The target is Polycomb complex protein BMI-1-A.

Target sequence: MSLLKMPLQQLNPHIMCVLCAGYLVDATTIIECLHSFCRSCIVKYLQSSHHCPVCDAEVHKTKPLLHIRPDRPLQDIVNKLVPGLVYDETQSPPGIRRKDRKRRHCSHR

Starting binder, a nanobody numbered sequentially along its chain: QVQLQESGGGLVQAGGSLRLSCAASGNIDGIIVYGWYRQAPGKEREFVASILNLGVTKYADSVKGRFTISRDNAKNTVYLQMNSLKPEDTAVYYCAVAREYTGRKPSDYDYWGQGTQVTVSS

Predicted complex (target, then binder):
């Protein structure tokens, strides 16, 4: 019996970044609403918007970068889940191929 | 280059329903967001709904509860189900896509369709 046959597709919404459609790299969470993103993605995004990309809640009126925090426990979960499922193509969502955005990197660091 | 083809517009009585489709083709890898916008004569193009690549959906307040955006990844097609239509929903509806999600403004989107007319009679 293989526990790795559980579909990663059911977990993906919780371990992926909406801004790059890749798995979280340096997972970073907005304090006010608890939505999470790659650090480089959310830092770049907050240069032009002060609202959460998922729920549109205001992050902070003037200093949004002070209202995000690293989420090490979430990143640890992502790192453990993704390498064990890389070779099972049937469990990966279509359109999230990890083509030029490897699971360990977001290009915005 | 991305090509977007909208369809499903038309004339409908108030209270009726329409389903818009937006089929994407060309170099569609890397699209993060599909959006629907509408423009009535003499007005600016306004946000209606969007769906991000991970299924996160967003709606303008004026359409919440009445419109539903959905996506068929196998067909590279996004739908806008419009229920309980009102005369104020009359507009040309545009599909748009972007490779980065930076906001809800029309200037945040990279590629646009030609639009489909929706007319809601009273």
């Amino acid at each position: 019996m293989s526990l790795l046959k559980m579909p990663l597709q059911q977990l993906n919404p919780h371990i992926m970044c909406v801004l790059c459609a890749g798995y979280l790299v340096d997972a970073t969470t907005i304090i006010e609403c608890l939505h999470s993103f790659c650090r480089s993605c959310i830092v770049k995004y907050l240069q032009s918007s002060h609202h959460c990309p998922v729920c549109d809640a205001e992050v902070h009126k003037t200093k949004p970068l002070l209202h995000i925090r690293p989420d090490r426990p979430l990143q640890d979960i992502v790192n453990k889940l993704v390498p064990g499922l890389v070779y099972d193509e049937t469990q990966s969502p279509p359109g999230i191929r990890r083509k030029d955005r490897k699971r360990r990197h977001c290009s915005h660091r | 280059q991305v090509q977007l083809q909208e369809s499903g517009g038309g004339l409908v009585q108030a209270g009726g329903s329409l389903r818009l489709s937006c089929a994407a083709s060309g170099n569609i890898d890397g699209i993060i967001v599909y959006g629907w916008y509408r423009q009535a004569p003499g007005k600016e193009r306004e946000f209606v709904a969007s769906i991000l690549n991970l299924g996160v959906t967003k709606y303008a307040d004026s359409v919440k509860g009445r419109f539903t955006i959905s996506r068929d990844n196998a067909k590279n097609t996004v739908y806008l189900q419009m229920n309980s239509l009102k005369p104020e929903d009359t507009a040309v509806y545009y599909c748009a896509v972007a490779r980065e999600y930076t906001g809800r403004k029309p200037s945040d989107y990279d590629y646009w369709g030609q639009g489909t007319q929706v007319t809601v009679s009273s």

No laboratory measurement stands behind what follows: the structures and the verdict on each change alike are computed, resting on a structure prediction model's own view of the interface.

## Round 1: L52M and E100W

The starting design is the first incumbent. Leu52, in the binder's CDR2, rests against the target's Val18. Glu100, in CDR3, forms a salt bridge with the target's Lys44. L52M keeps a hydrophobic side chain, while E100W trades a negative charge for a large aromatic ring.

Together, the two changes are predicted to hurt binding, and the incumbent stays. Trp100 now lies against the target's Lys44, His108 and Arg109, Met52 touches Pro53 instead of Val18, and the binder shifts. Losing the charge pair with Lys44 is a likely part of the cost, though L52M may share it.

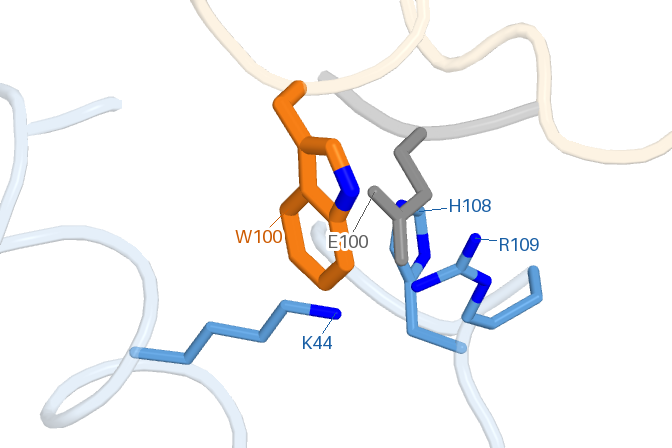
Close-up of E100W, with the old side chain in gray, the new one in orange and the target's Lys44, His108 and Arg109 in blue. Each close-up shows one of several predicted models, with close polar atoms joined by dashes; a bond that most other predictions lack is treated as absent in the text.

## Round 2: I32Y, L54Y and T102Q

Ile32, in CDR1, contacts the target's Cys20. Leu54, in CDR2, nestles against the target's Met16 and Val18. Thr102, in CDR3, only grazes the target's Tyr45, Ser48 and Ser49. The first two become tyrosine and the third glutamine.

The binder carrying all three is predicted to bind the target much less readily, so the incumbent is unchanged. The model settles on no reliable placement, which leaves no new contacts to read. One plausible reason is that two bulky, partly polar tyrosines fit poorly where smaller aliphatic side chains sat.

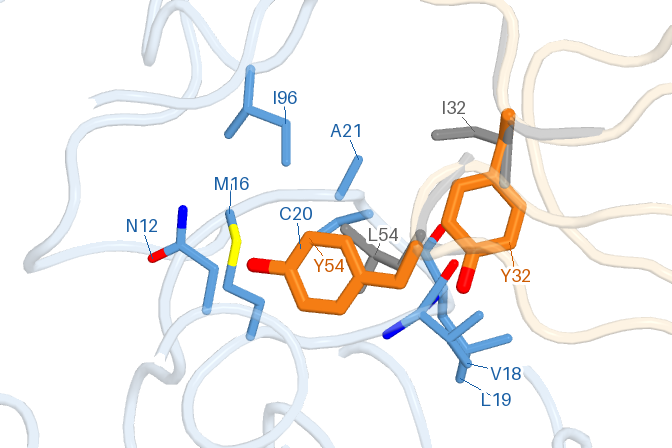
Close-up of I32Y and L54Y laid onto the earlier design's pose, near the target's Met16, Val18 and Cys20.

## Round 3: G30E, V56F and T102L

Gly30, in CDR1, has no lasting contact with the target. Val56, in CDR2, touches the target's Val18 and Val54, and Thr102 still only skims the surface. The changes add a negative charge, a larger aromatic ring and a greasy side chain, respectively.

With these three, the complex is predicted to be far more loosely bound, and none is kept. Phe56 holds the same two valines, and the backbone of Leu102 gains a hydrogen bond to the target's Ser48. Yet the binder's Leu54 loses Val18, and Lys58 loses its hydrogen bond to the backbone of Val54. The larger ring at 56 may crowd its neighbors.

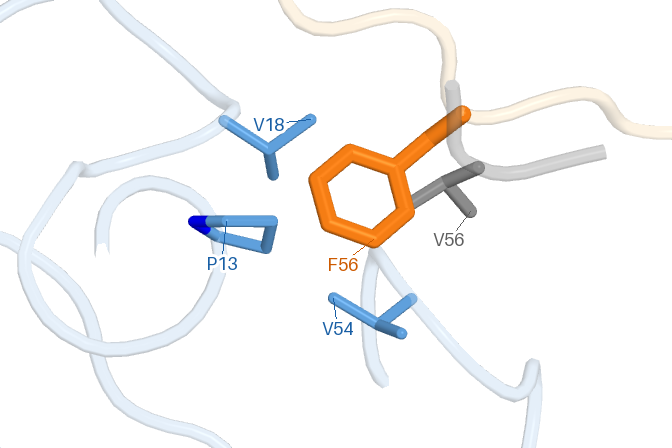
Close-up of V56F beside the target's Pro13, Val18 and Val54.

## Round 4: N53S, R99Y and T102F

Asn53, in CDR2, touches the target's Ala21. Arg99, in CDR3, makes no steady contact, and neighboring Thr102 makes only slight ones. The changes shorten the first side chain, replace a charge with an aromatic ring at the second, and add a ring at the third.

This trio is predicted to help binding, so all three changes are carried forward in a new incumbent. The Ser53 side chain hydrogen-bonds to the backbone of the target's Val18 while still touching Ala21, and Phe102 lies against Lys44. Tyr99 finds no firm partner. The new contacts at 53 and 102 may both contribute, but this round cannot separate them.

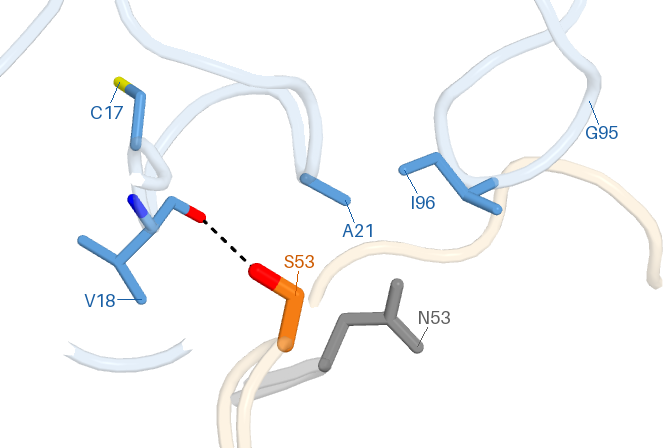
Close-up of N53S near the target's Cys17, Val18 and Ala21.

## Round 5: L52Y and S53N

Leu52 still rests on the target's Val18, and its neighbor Ser53 bonds to that residue's backbone. L52Y brings in a larger, partly polar ring, and S53N restores the starting residue.

The binder with both changes is predicted to bind the target much less readily, and the incumbent stands. No trustworthy placement emerges, so the contacts cannot explain the loss. Tyrosine may simply be too large for leucine's place against Val18.

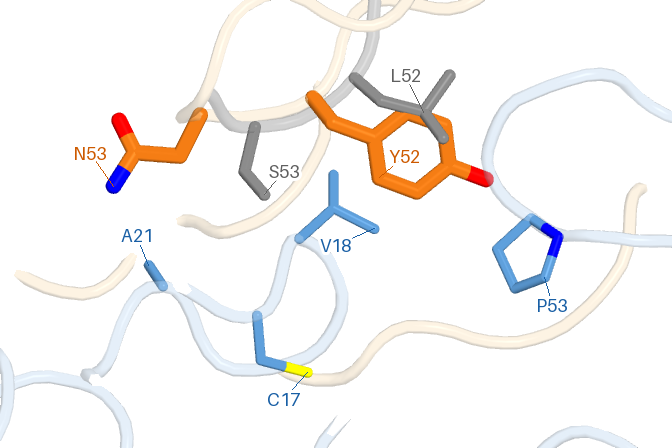
Close-up of L52Y and S53N near the target's Cys17, Val18, Ala21 and Pro53.

## Round 6: S53N and Y101F

S53N returns with a different partner. Tyr101, in CDR3, touches the target's Leu19, Tyr45 and Pro53; Y101F keeps its ring but removes the hydroxyl.

With this pair, the complex is predicted to be far more loosely bound, and the incumbent remains. Asn53 touches Val18 and Ala21 but loses the hydrogen bond, while Phe101 keeps Leu19 and Tyr45 but loses Pro53. The lost polar groups may matter at both positions, and the pairing hides their shares.

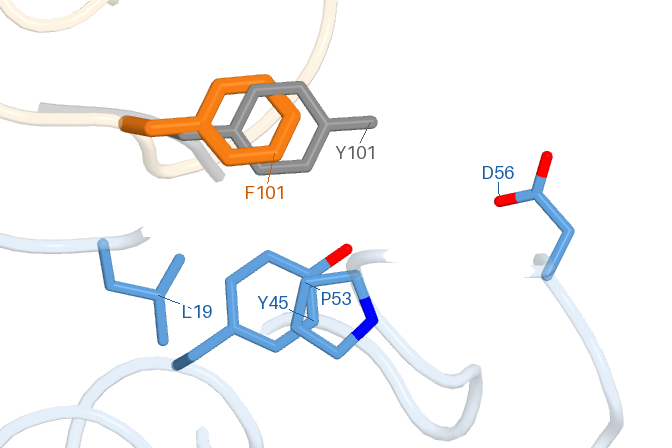
Close-up of Y101F beside the target's Leu19, Tyr45, Pro53 and Asp56.

## Round 7: D29K, L52I and Y101L

Asp29, in CDR1, has no steady contact, whereas Leu52 meets the target's Val18 and Tyr101 spans Leu19, Tyr45 and Pro53. The changes reverse a charge, move a branch within an aliphatic side chain, and remove an aromatic ring.

Collectively, they are predicted to hurt binding badly, and none is adopted. The variant has no dependable placement. Leucine at 101 is greasy but lacks tyrosine's ring and hydroxyl, a plausible though unisolated cause.

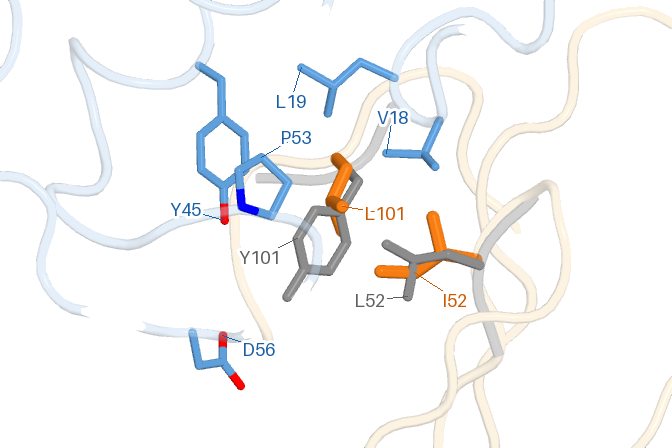
Close-up of L52I and Y101L near the target's Val18, Leu19, Tyr45 and Pro53.

## Round 8: Y34H and G55D

Neither Tyr34, in CDR1, nor Gly55, in CDR2, has a steady contact with the target. Y34H substitutes a smaller, more polar ring, and G55D adds a negatively charged side chain.

The binder with both is predicted to bind the target more readily, so His34 and Asp55 join the incumbent. Neither new residue gains a steady contact, so the interface does not explain the improvement. An indirect effect within the binder is possible, but nothing here shows one.

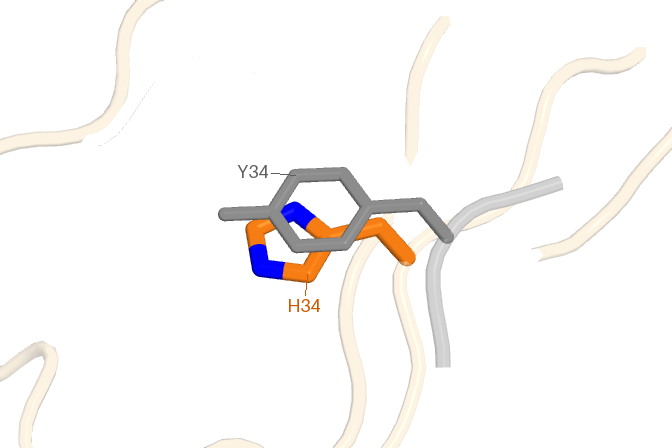
Close-up of Y34H, with no target residue close enough to be drawn.

## Round 9: Y99I and F102W

Tyr99 now lightly touches the target's Arg97, and Phe102 lies on Lys44. Y99I gives up an aromatic ring; F102W enlarges one.

With these changes, the complex is predicted to be much more loosely bound, and the incumbent holds. Trp102 moves to the target's Leu19 and Tyr45, and Ile99 touches nothing steadily. Tyr101 gains a hydrogen bond to Ser48 but loses Leu19 and Pro53, and Ile32 loses Cys20. The larger ring at 102 may displace Tyr101 from its place.

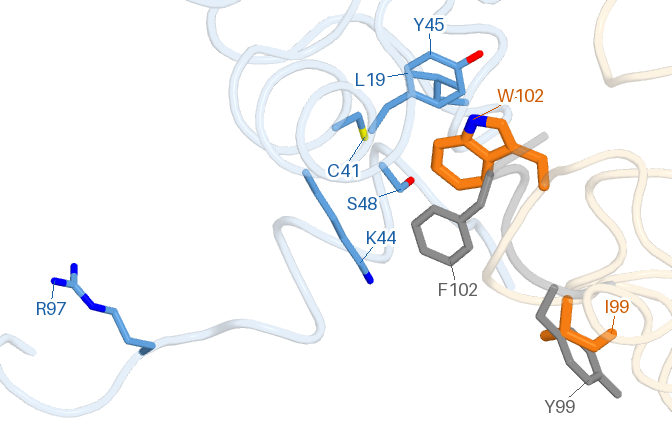
Close-up of Y99I and F102W near the target's Leu19, Lys44, Tyr45 and Arg97.

## Round 10: G30I, I32K and S53Y

Gly30 grazes the target's Ile96 and Arg104, Ile32 contacts Leu19 and Cys20, and Ser53 holds Val18 and Ala21. The changes bring in an aliphatic side chain, a positive charge and a bulky ring.

The three together are predicted to hurt binding severely, and the incumbent stays. The Lys32 side chain hydrogen-bonds to the backbone of Leu19, and Tyr53 spreads over Val18, Cys20 and Ala21, but the binder shifts. Placing a charge where Ile32 made greasy contacts is a likely penalty, even with new contacts elsewhere.

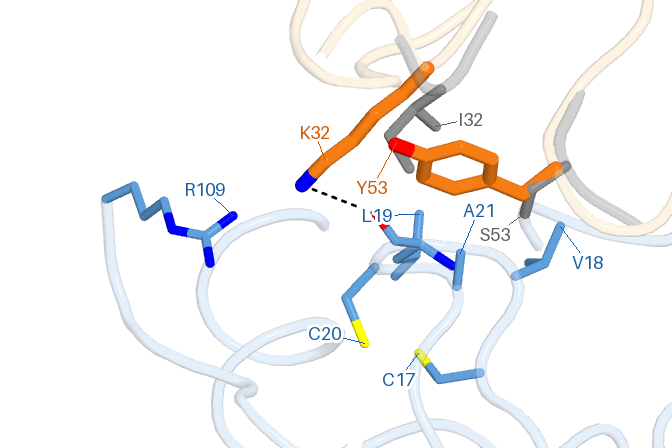
Close-up of I32K and S53Y near the target's Val18, Leu19, Cys20 and Ala21.

## Round 11: S53N and Y99S

Ser53 bonds to the backbone of the target's Val18, and Tyr99 brushes Arg97. S53N lengthens the first side chain, and Y99S cuts the second down to a small polar one.

This binder is predicted to bind the target less readily, and neither change is kept. Asn53 retains the hydrogen bond and touches both Val18 and Ala21, but Ser99 has no steady partner and Ile32 loses Cys20 as the binder shifts. Asparagine's extra bulk may contribute to that shift.

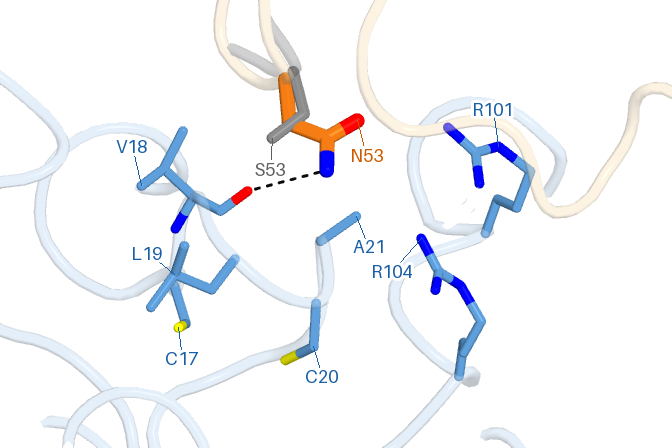
Close-up of S53N near the target's Val18, Leu19, Cys20 and Ala21.

## Round 12: D29E, I32F and Y101W

Asp29 skims the target's Ile96, Ile32 touches Leu19 and Cys20, and Tyr101 meets Leu19, Tyr45 and Pro53. D29E extends an acidic side chain, while the other two changes introduce larger or different aromatic groups.

With all three, the complex is predicted to be far more loosely bound, leaving the incumbent in place. Phe32 keeps only Cys20, Trp101 touches Lys44 and Tyr45, and Glu29 brushes Lys99. The binder shifts, perhaps because tryptophan is too large for tyrosine's position.

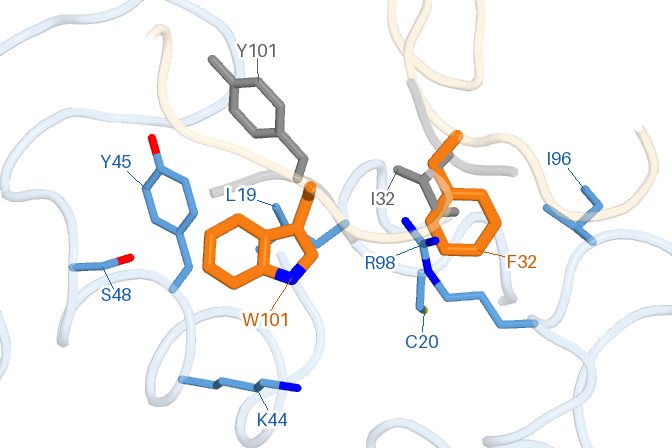
Close-up of I32F and Y101W near the target's Leu19, Cys20, Lys44 and Tyr45.

## Round 13: S53N and Y99R

S53N appears again, now with Y99R, which puts back the starting arginine at a position where Tyr99 only lightly touches the target's Arg97.

The pair is predicted to hurt binding, so the incumbent is retained. Asn53 again keeps its hydrogen bond and touches Val18 and Ala21, while Arg99 has no steady contact and the binder shifts. Repulsion between like charges near Arg97 could contribute, as could the change at 53.

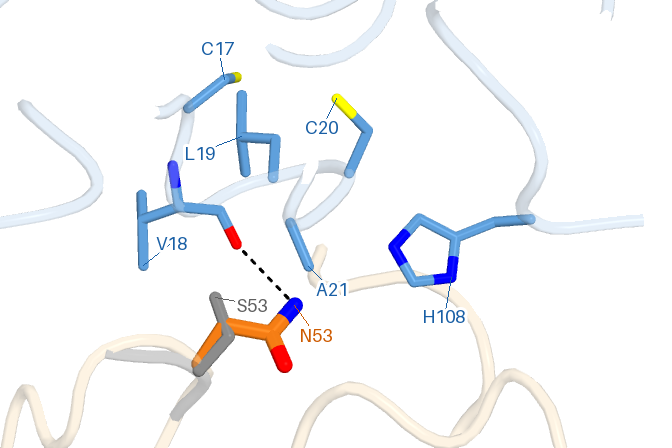
Close-up of S53N near the target's Val18, Leu19, Cys20 and Ala21.

## Round 14: S53L, Y99E and E100D

Ser53 supplies its hydrogen bond, Tyr99 its slight touch on the target's Arg97, and Glu100 its salt bridge with Lys44. S53L removes polarity, Y99E adds a negative charge, and E100D shortens an acidic side chain.

The binder with these changes is predicted to bind the target much less readily, and the incumbent continues. No reliable placement is available. Leucine cannot make the side-chain hydrogen bond that serine makes, one likely loss among three changes.

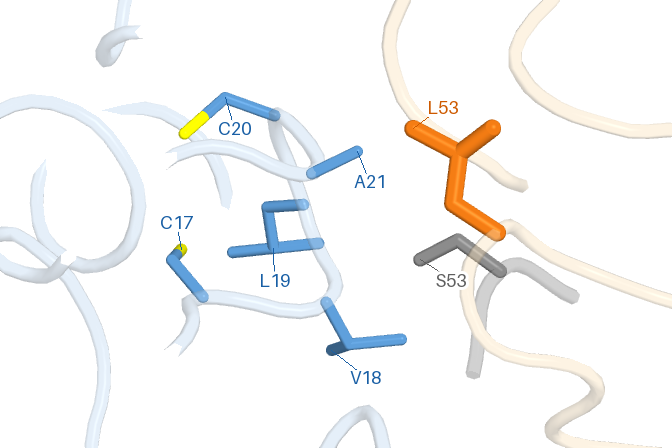
Close-up of S53L near the target's Cys17, Val18, Cys20 and Ala21.

## Round 15: S53N and Y99K

Ser53 and Tyr99 begin with the same contacts as before. S53N is now joined by Y99K, which places a flexible positive charge near the target's Arg97.

With this pair, the complex is predicted to be more loosely bound, and neither change advances. Asn53 keeps the hydrogen bond and both neighbors, but Lys99 has no steady partner, and Ile32 loses Cys20 as the binder shifts. As with arginine, like charges may repel here.

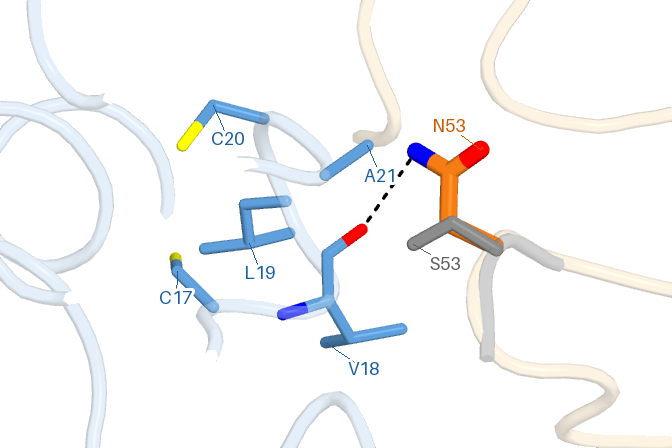
Close-up of S53N near the target's Cys17, Val18, Leu19 and Ala21.

## Round 16: S53G, K58F and Y101A

Lys58, in CDR2, forms a salt bridge with the target's Asp56 and hydrogen-bonds to the backbone of Pro53. Ser53 and Tyr101 keep their usual contacts. The changes remove a side chain at 53, a charge at 58 and most of a side chain at 101.

Together they are predicted to hurt binding severely, and the incumbent survives intact. The model offers no dependable placement. Phenylalanine cannot pair with Asp56, so the missing charge is a likely contributor alongside the two truncations.

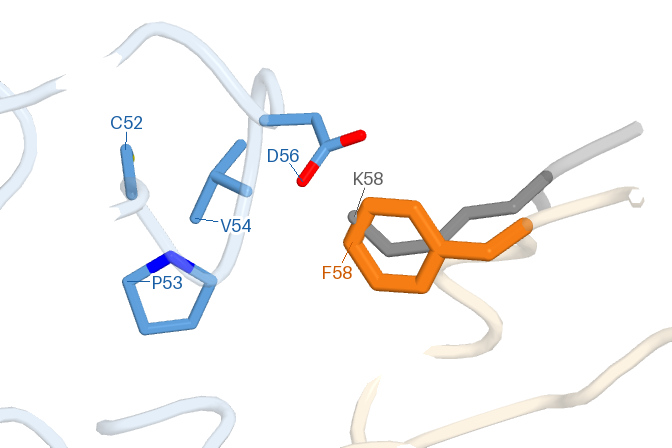
Close-up of K58F near the target's Cys52, Pro53, Val54 and Asp56.

## Round 17: G30M and L54I

Gly30 skims the target's Ile96 and Arg104, and Leu54 fills the space beside Met16 and Val18. G30M adds a long side chain; L54I only rearranges an aliphatic one.

The binder carrying both is predicted to bind the target much less readily, so the incumbent stays. Ile54 keeps Met16 but loses Val18, Met30 finds no steady contact, and the binder shifts. Isoleucine's different branching may fit this spot less well.

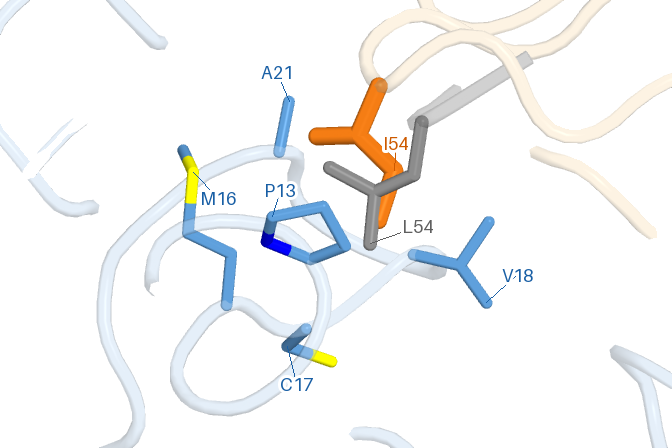
Close-up of L54I near the target's Pro13, Met16, Val18 and Ala21.

## Round 18: L52Q, Y101M and R104F

Leu52 sits on the target's Val18, Tyr101 touches Leu19, Tyr45 and Pro53, and the binder's Arg104, in CDR3, forms a salt bridge with Asp56. The changes make the first polar, the second flexible and aliphatic, and the third uncharged and aromatic.

With these three, the complex is predicted to be far more loosely bound, and the incumbent is kept. No trustworthy placement results. Phenylalanine cannot replace arginine's charge opposite Asp56, though all three changes may matter.

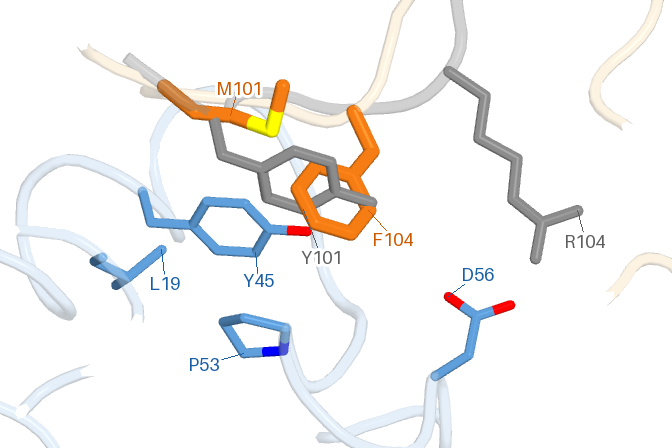
Close-up of Y101M and R104F near the target's Leu19, Tyr45, Pro53 and Asp56.

## Round 19: G30Y and K58N

Gly30 has only its slight contacts, while Lys58 engages the target's Asp56 and the backbone of Pro53. G30Y adds a large ring, and K58N replaces a long, charged side chain with a shorter, neutral one.

This pair is predicted to hurt binding greatly, and neither change is accepted. Tyr30 grazes Ile96 and Arg97, Asn58 is left with faint touches on Pro53, Val54, Cys55 and Asp56, and the binder shifts. The lost salt bridge is the likeliest contributor.

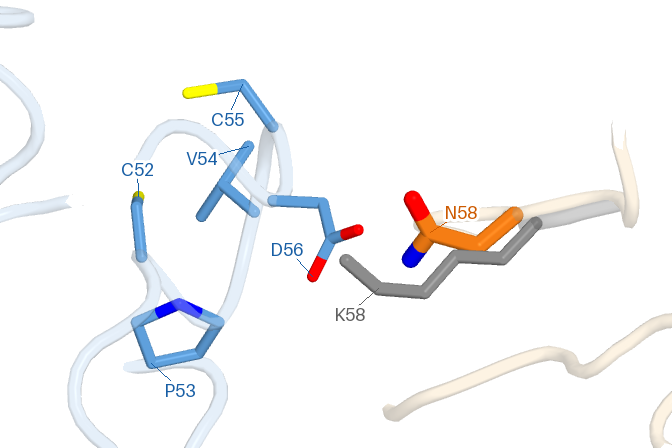
Close-up of K58N near the target's Pro53, Val54, Cys55 and Asp56.

## The final design

The best design overall is the incumbent from Round 8, which carries Y34H, N53S, G55D, R99Y and T102F. It is predicted to bind far more strongly than the starting design.

Final binder sequence: QVQLQESGGGLVQAGGSLRLSCAASGNIDGIIVHGWYRQAPGKEREFVASILSLDVTKYADSVKGRFTISRDNAKNTVYLQMNSLKPEDTAVYYCAVAYEYFGRKPSDYDYWGQGTQVTVSS

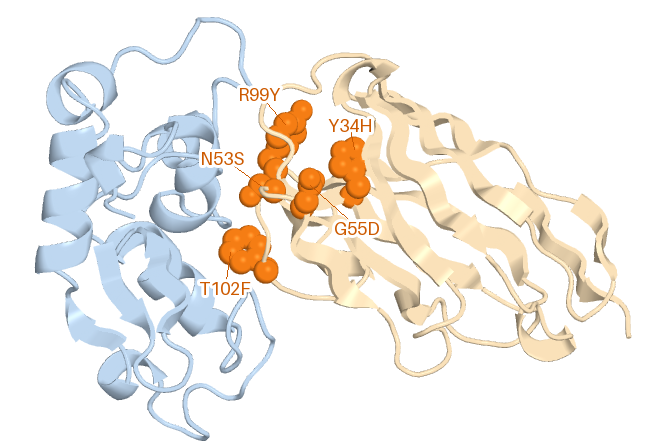
The whole final complex, with the target in pale blue, the binder in pale orange and the side chains that differ from the start as orange spheres.

## What this target wants

The predictions favor a greasy patch flanked by charge pairs. On the binder, Ile32, Leu52, Leu54 and Val56 cover the target's Val18 and its neighbors. They call for compact aliphatic side chains; every larger, polar or reshaped replacement tried there lost, though always in company.

Tyr101 needs both its ring and its hydroxyl: phenylalanine, tryptophan, leucine, methionine and alanine all appeared in losing sets. Position 53 favors a small side chain that can hydrogen-bond, and serine did best. Asparagine can keep that bond, yet every set containing it lost to the incumbent.

For charge, the predictions favor Lys58 and Arg104 facing the target's Asp56, and Glu100 facing Lys44. Neutral replacements are best avoided, and even the shorter aspartate at 100 came in a losing set. Phe102 suits Lys44, while tryptophan there coincided with a shifted binder. Tyr99 arrived with a gain, and its replacements all came in losing sets, but its contact is slight. His34 and Asp55 are worth keeping as a pair, for reasons the contacts do not reveal.